Substitutions in a minibinder against an LXG domain-containing protein

The surface this 86-residue minibinder covers is largely helical, with aromatic and methionine side chains set among polar and charged ones. It belongs to the target, an LXG domain-containing protein from Apilactobacillus. All structures and binding outcomes here are computed predictions, not measurements.

Target sequence: MKKNKMAIYAPFLSDLITNTNKVGEEMSHDYDPLEEAVANNDYTSIDLTSTKDTFQKGTDKYKEFLSQLDNVQVPAKELGRHSILKEAYADYVKGCQDMVDSIKADTIEADAFNEAGKLQQDSIERVFKTAQKIMMSM

Starting binder: SVKEEILKLFDQLFDIKDGIKNGTADAEEAKRKLKVIKKGIAEVAKRTDNKDAIKFLNFFADNIQKFLDSGKDIKKHKGNFYSLGV

Modelled complex:
Amino acid sequence: MKKNKMAIYAPFLSDLITNTNKVGEEMSHDYDPLEEAVANNDYTSIDLTSTKDTFQKGTDKYKEFLSQLDNVQVPAKELGRHSILKEAYADYVKGCQDMVDSIKADTIEADAFNEAGKLQQDSIERVFKTAQKIMMSM
Amino acid sequence: SVKEEILKLFDQLFDIKDGIKNGTADAEEAKRKLKVIKKGIAEVAKRTDNKDAIKFLNFFADNIQKFLDSGKDIKKHKGNFYSLGV
């Protein structure tokens, strides 16, 4: 019976990572100009309202993926690593939501934007490292 | 063992990513290392049934490749919300 849980769990993790990246790639076209705009404090070429809405939709997809982590059947030997994975993913969602919140009507709060980006980068690294450890333990 | 080879390939990819995140990587050296790593992934893929681990390796390598091909200045890199996180 543990074999059946692992047969479901391993593809779930692989799909989680792939789908997380797919959502990110869909937003990368809006993100790259935004990063430069924050660095230059110049938003004249960016529709901040549209960008915020796009990022919120992507963040909402990440929140759905976090819910999937709460609901998946976990093999008993992976319970500890799964808990670490969920914490890292929740941090990633927080970083994404913090970045959305930093986007205002006609400016971006640069310190909040940069801290959110740091949290996103650090947490997604922990997500991937933990998922890799789970995959290699099987 | 093949498992040890897979783990070493992951470590090599994480080393490149760490250098990019910290701003210490040289872009051309990272490209050269990545080329060697991709060859290693292709070779180990022939000798393992762990398809999910190989999918992870290729995915990770492809994400680093996309960043390096983007032309972004590693020393001015501020964070990666959407393109390098994995």
């Amino acid at each position: 019976m543990k074999k059946n849980k692992m047969a479901i769990y391993a593809p779930f993790l692989s799909d989680l990572i792939t789908n997380t990246n797919k959502v990110g790639e869909e937003m990368s076209h809006d993100y790259d100009p935004l990063e430069e705009a924050v660095a230059n404090n110049d938003y004249t070429s960016i529709d901040l309202t549209s960008t915020k809405d796009t990022f919120q939709k992507g963040t909402d997809k990440y929140k759905e993926f976090l819910s999937q982590l709460d609901n998946v059947q976990v093999p008993a030997k992976e319970l500890g690593r799964h808990s670490i994975l969920k914490e890292a993913y929740a941090d990633y969602v927080k970083g994404c939501q913090d970045m959305v919140d930093s986007i205002k009507a006609d400016t971006i709060e640069a310190d909040a934007f940069n801290e959110a980006g740091k949290l996103q980068q650090d947490s997604i690294e922990r997500v991937f490292k933990t998922a890799q450890k789970i995959m290699m333990s099987m | 063992s093949v498992k040890e080879e897979i783990l070493k390939l992951f470590d090599q990819l994480f080393d490149i990513k760490d250098g990019i995140k910290n701003g210490t990587a040289d872009a051309e050296e990272a490209k050269r290392k990545l080329k060697v790593i991709k060859k290693g992934i292709a070779e180990v893929a022939k000798r393992t049934d762990n398809k999910d681990a190989i999918k992870f390796l290729n995915f990770f390598a492809d994400n680093i490749q996309k960043f390096l091909d983007s032309g972004k200045d590693i020393k001015k890199h501020k964070g990666n919300f959407y393109s390098l996180g994995v």

Each design makes substitutions in the parent, meaning the best binder so far, and is compared with it.

1. Does Tyr82→Leu improve predicted affinity for the target? No, predicted affinity is about steady, and the parent stays. In the binder's C-terminal loop, tyrosine lies against target Gly24, Met27, Ser28 and Tyr31, of which leucine keeps only Gly24. A new hydrogen bond from binder Asn63 to target Asn21 may compensate.

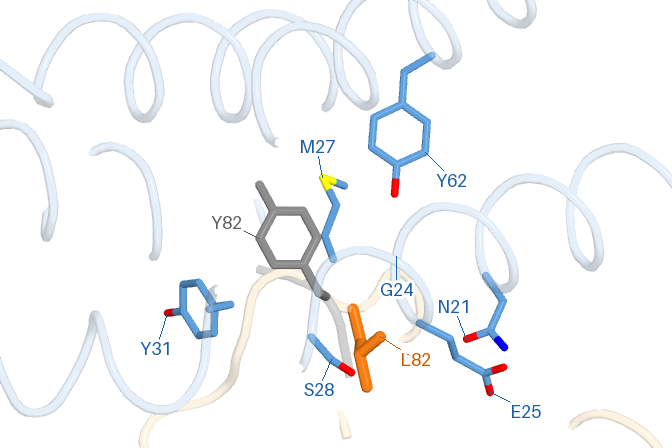
Tyr82→Leu, with the old side chain gray, the new one orange, and target residues including Gly24, Met27 and Tyr31 blue. These views use one predicted model apiece and draw its polar contacts as dashes; the text counts only contacts that most of the models share.

2. Would one expect Tyr82→Trp to bind less well than the parent? No, comparable binding is expected, and tyrosine stays. Tryptophan gives up the tyrosine's packing and only grazes target Tyr92 and Gln120, suggesting that this parent depends little on position 82.

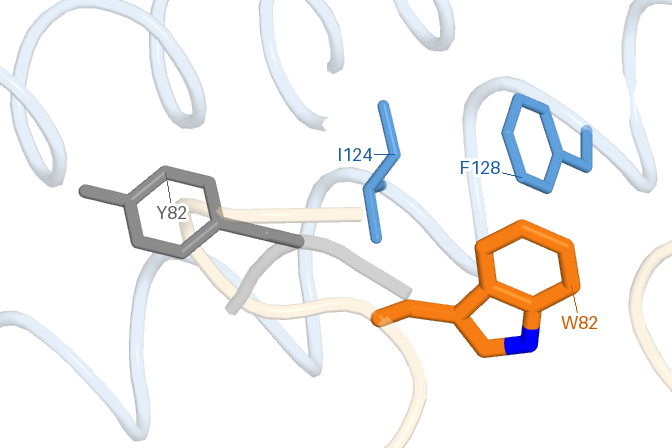
Tyr82→Trp near target Ile124 and Phe128, with the parent overlaid on the new pose.

3. After Phe81→Pro, does modelled binding go down? No, predicted binding rises greatly, and this becomes the parent. Proline gives up target Met27, Phe55, Cys96 and Met99, keeps Tyr31, Gln120 and the backbone hydrogen bond to Tyr92, and adds Gly117. Binder Tyr82 now reaches target Phe55 and Gln120, while binder Asn80 bonds to the backbone of target Ser28. Proline's rigid ring may position its loop neighbours.

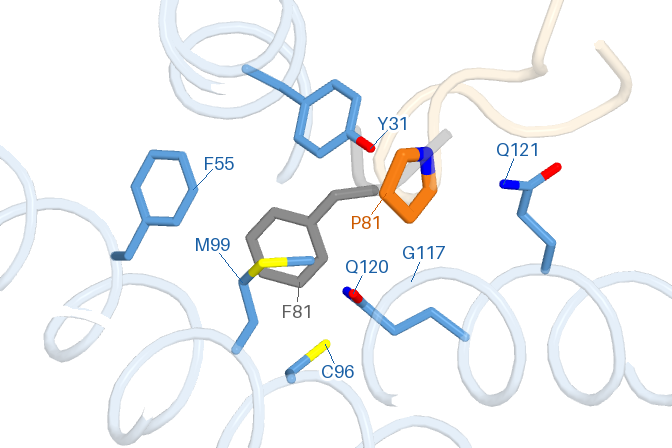
Phe81→Pro among target Tyr31, Phe55, Gly117 and Gln120.

4. Is computed affinity improved by Tyr82→Thr? No, predicted affinity drops sharply. Threonine still meets target Gly24, Met27, Ser28 and Tyr31, but appears too short to reach Phe55 or hydrogen-bond to Gln120. Binder Asn80 also loses part of its hold on target Ser28.

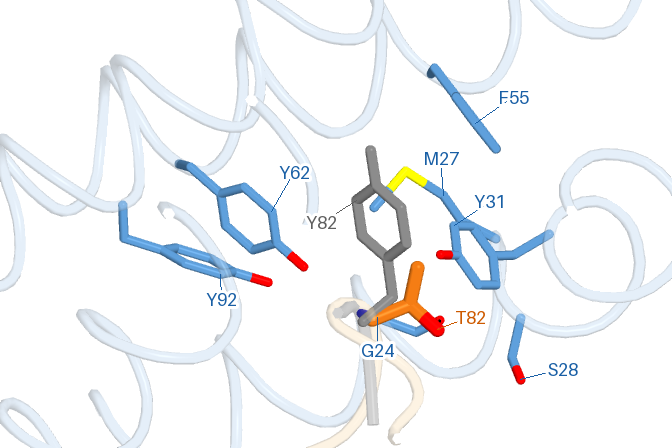
Tyr82→Thr beside target Met27, Ser28, Tyr31 and Phe55.

5. Should Tyr82→Ile/Leu84→Pro be expected to weaken binding? Yes, much weaker binding is expected. Isoleucine retains hydrophobic packing but loses the hydrogen bond to target Gln120. Proline adds target Thr20 and Phe128 to the loop's contacts, while binder Asn80 loses its bonds to target Ser28. Neither substitution can be blamed alone.

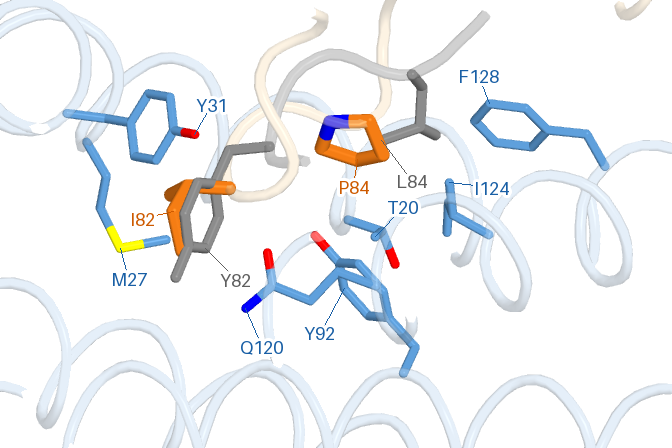
Tyr82→Ile/Leu84→Pro with target Thr20, Met27, Tyr31, Ile124 and Phe128.

6. Does modelled binding fall with Phe56→Asp? Yes, predicted binding falls steeply. From binder helix 3, phenylalanine nestles among target Ile17, Phe128, Ala131, Gln132 and Met135. Aspartate hydrogen-bonds to target Ser14 and Gln132 instead, probably a poor return for losing that packing and placing a charge in a largely nonpolar patch.

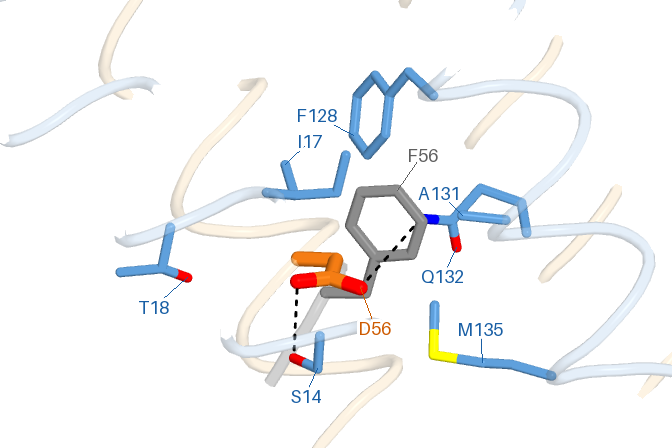
Phe56→Asp among target Ser14, Ile17, Phe128 and Gln132.

7. Does Lys3→Ala/Pro81→Ile raise computed affinity? No, predicted affinity is far lower. In binder helix 1, alanine loses lysine's hydrogen bond to the backbone of target Met136 and most of its packing there. Isoleucine trades target Gly117 for Met99 and Gln121, but lacks proline's rigidity. Either change could be responsible.

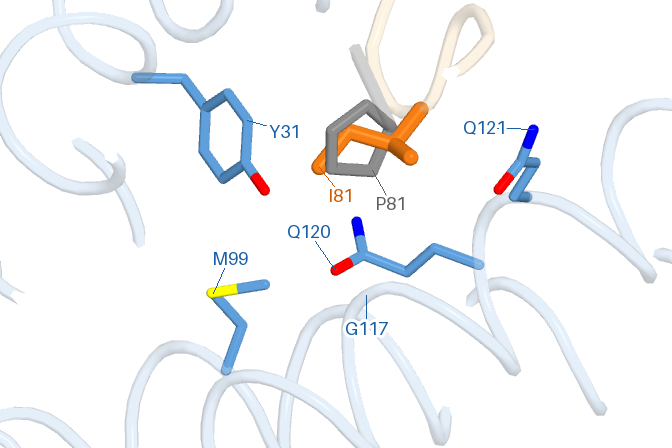
Pro81→Ile beside target Tyr31, Met99, Gly117 and Gln121.

8. Is Lys21→Arg/Tyr82→His expected to bind less well than the parent? Yes, weaker binding is predicted. Arginine, in helix 1, keeps the salt bridge to target Glu125 and adds one to Asp122. Histidine loses target Ser28, Phe55 and Gln120, and binder Asn80 sheds hydrogen bonds, so losses in the loop may outweigh the added charge pair.

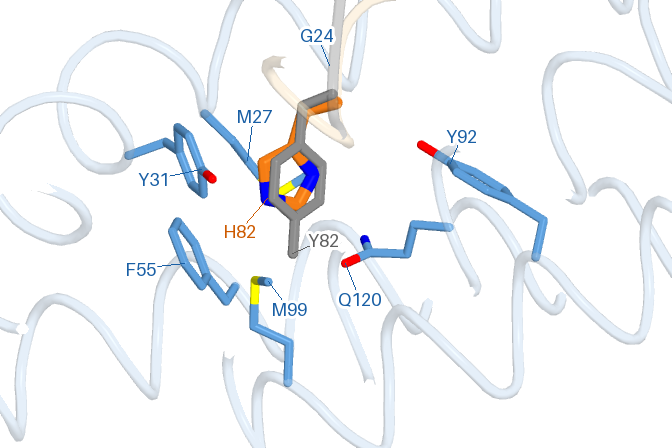
Tyr82→His near target Met27, Tyr31, Phe55 and Gln120.

9. After Tyr82→Glu, does modelled binding decline? Yes, it is predicted to decline greatly. Glutamate leaves the tyrosine's site for target Phe128, and binder Asn80 lets go of target Ser28. A carboxylate probably suits the pocket around target Met27 and Phe55 poorly.

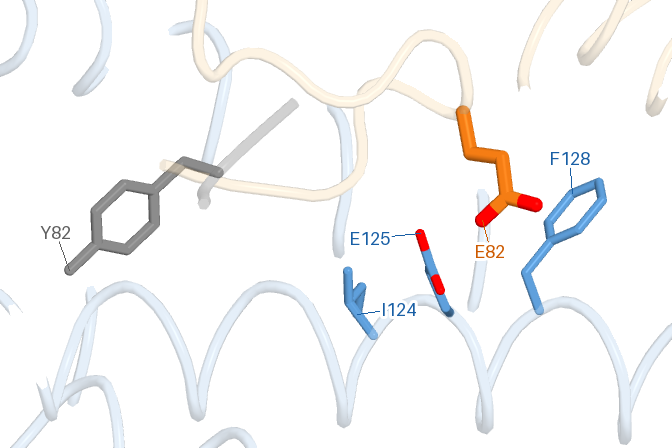
Tyr82→Glu near target Ile124, Glu125 and Phe128, with the parent overlaid on the new pose.

10. Can Asn80→Phe improve computed affinity? No, predicted affinity drops. This loop asparagine hydrogen-bonds to target Ser28 and Asp32, which a phenyl ring cannot do. The ring spreads onto target Gly24 and Met27, apparently displacing binder Tyr82, which loses target Ser28, Tyr31 and its bond to Gln120.

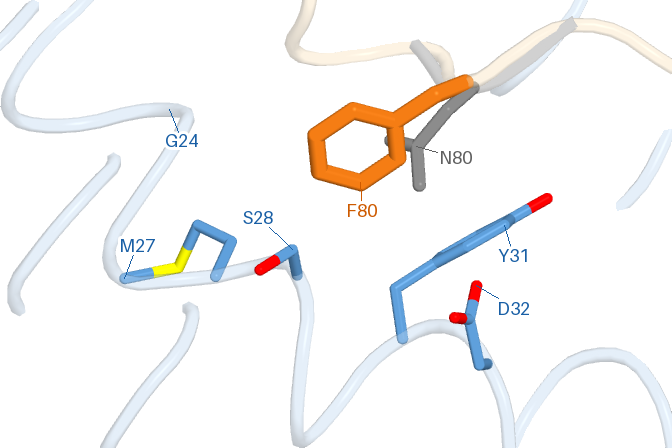
Asn80→Phe against target Gly24, Met27, Ser28, Tyr31 and Asp32.

11. Is Ile6→Gln/Asn80→Arg expected to bind less tightly than the parent? Yes, weaker binding is predicted. Glutamine, in helix 1, keeps isoleucine's contact with target Met136. Arginine forms a salt bridge with target Asp32 but loses asparagine's packing. The bonds from binder Pro81 to target Tyr92 and binder Tyr82 to target Gln120 also vanish, suggesting a disturbed loop.

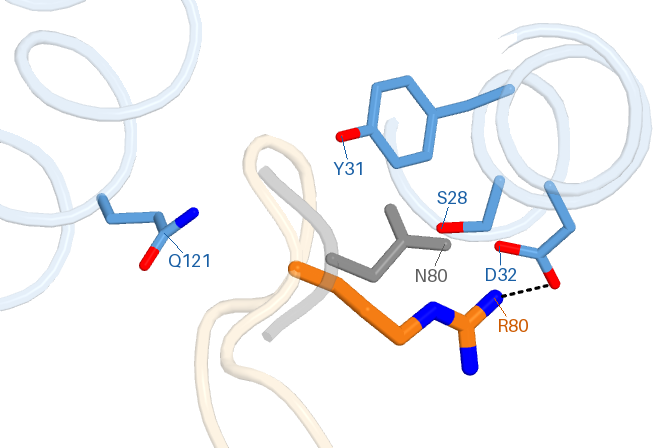
Asn80→Arg beside target Ser28, Tyr31 and Asp32.

12. Does predicted binding go down with Lys3→Arg/Lys78→Met? Yes, modelled binding goes down. Arginine keeps the hydrogen bond to the backbone of target Met136 but no longer rests against that residue. In the loop, methionine lies against target Glu35, which lysine only brushed, yet removes a positive charge near that acid. Either loss might matter.

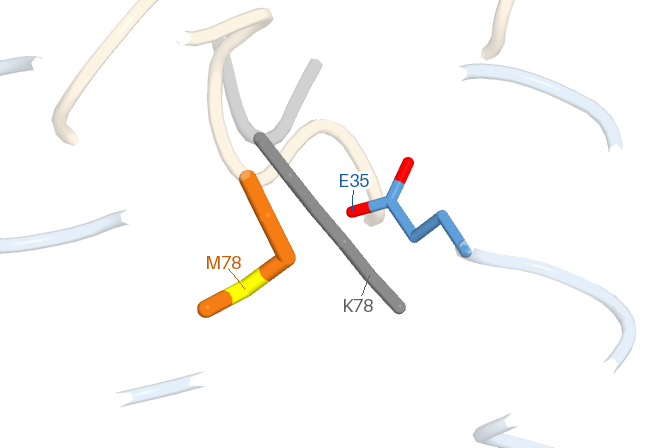
Lys78→Met next to target Glu35.

13. Does predicted affinity benefit from Pro81→Tyr? No, computed affinity drops. Tyrosine keeps all of proline's contacts and adds target Gln121, but binder Asn80 and Tyr82 each lose a contact with target Ser28. As with phenylalanine here, extra bulk seems less useful than proline's shaping of the loop.

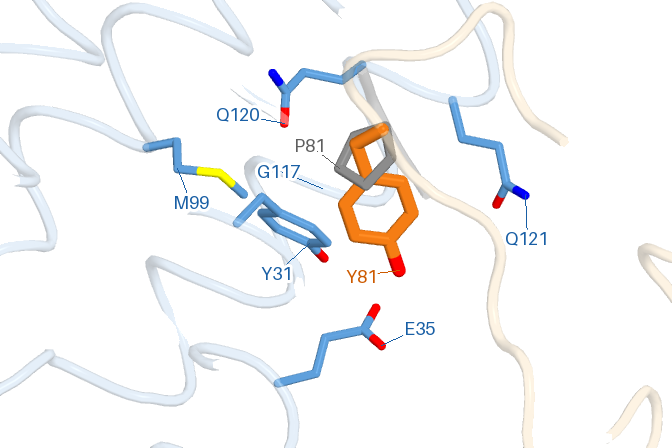
Pro81→Tyr among target Tyr31, Gly117, Gln120 and Gln121.

14. Would one expect Phe56→Thr/Ser83→Thr to bind more weakly? Yes, weaker binding is expected. Of phenylalanine's partners, Thr56 retains only target Met135, and binder Phe14 loses target Phe128 and Lys129. Loop position 83 makes little contact either way, so lost helix packing is the likelier cause, though it is not isolated.

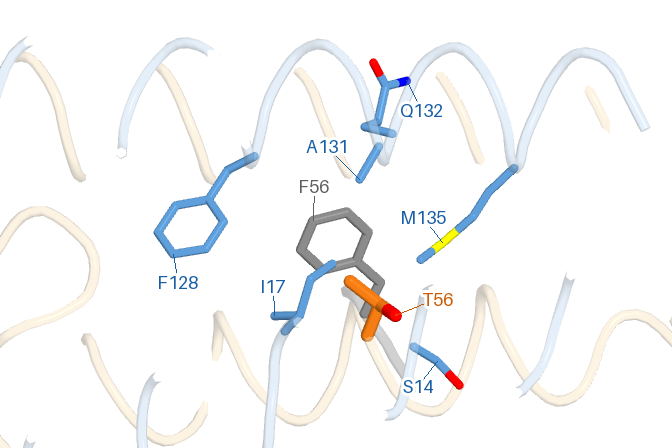
Phe56→Thr with target Ile17, Phe128 and Met135.

15. After Ile6→Thr/Phe56→Leu, does modelled binding fall? No, predicted binding rises instead, and both substitutions pass into the parent. Threonine maintains the contact with target Met136. Leucine touches target Ser14, Ile17 and Met135, a smaller footprint than phenylalanine's but still a hydrophobic one. Binder Lys55 gains target Ser14, and binder Leu84 gains target Phe128. The contacts do not settle which substitution helps.

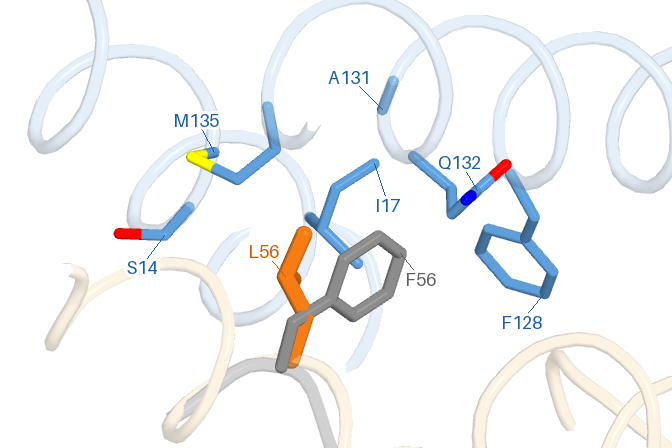
Phe56→Leu among target Ser14, Ile17, Phe128 and Met135.

16. Does Phe14→Trp improve computed affinity? Yes, predicted affinity improves, and tryptophan is kept. In helix 1, phenylalanine lies against target Phe128, Lys129 and Gln132. Tryptophan covers target Glu125, Phe128 and Lys129 and hydrogen-bonds to Gln132, so its broad ring and NH group plausibly suit this partly polar surface. Binder Phe10 and Leu56 also gain contact with target Phe128.

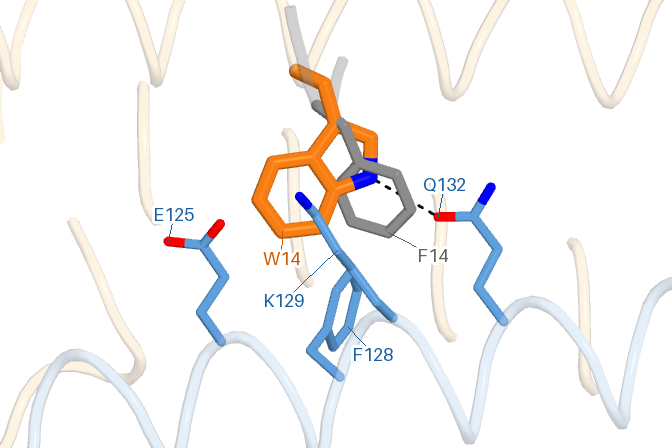
Phe14→Trp against target Glu125, Phe128, Lys129 and Gln132.

The best design overall carries Ile6→Thr/Phe14→Trp/Phe56→Leu/Phe81→Pro and is predicted to bind far better than the start, with a confidently modelled interface.

Final binder: SVKEETLKLFDQLWDIKDGIKNGTADAEEAKRKLKVIKKGIAEVAKRTDNKDAIKLLNFFADNIQKFLDSGKDIKKHKGNPYSLGV

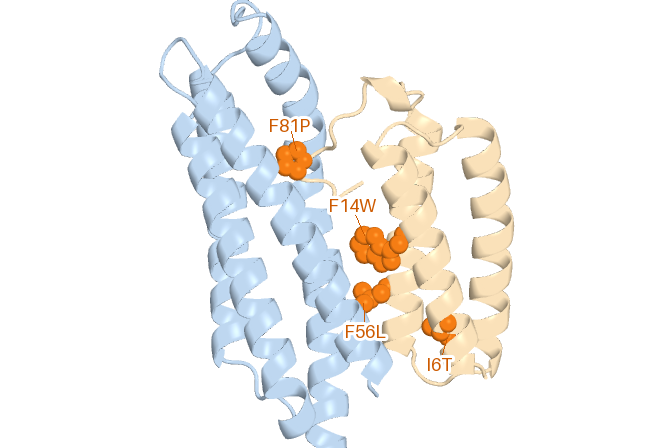
The final complex, with the target pale blue, the binder pale orange, and side chains that differ from the start as orange spheres.

In the binder's loop, the predictions favor Asn80 for hydrogen bonds to target Ser28 and Asp32, compact Pro81 against target Tyr31, and Tyr82 reaching target Phe55 and Gln120. They disfavor aromatic rings at 80 or 81 and, once proline is present, small or acidic replacements for Tyr82.

On the binder's helices, they favor tryptophan at 14 and a sizeable hydrophobic side chain at 56, best seen as leucine paired with Thr6. These join binder Phe10, Phe59 and Phe60 around target Phe128, where a short polar or charged residue at 56 is best avoided. They also lean toward keeping binder Lys3 against target Met136, although that evidence comes only from paired substitutions.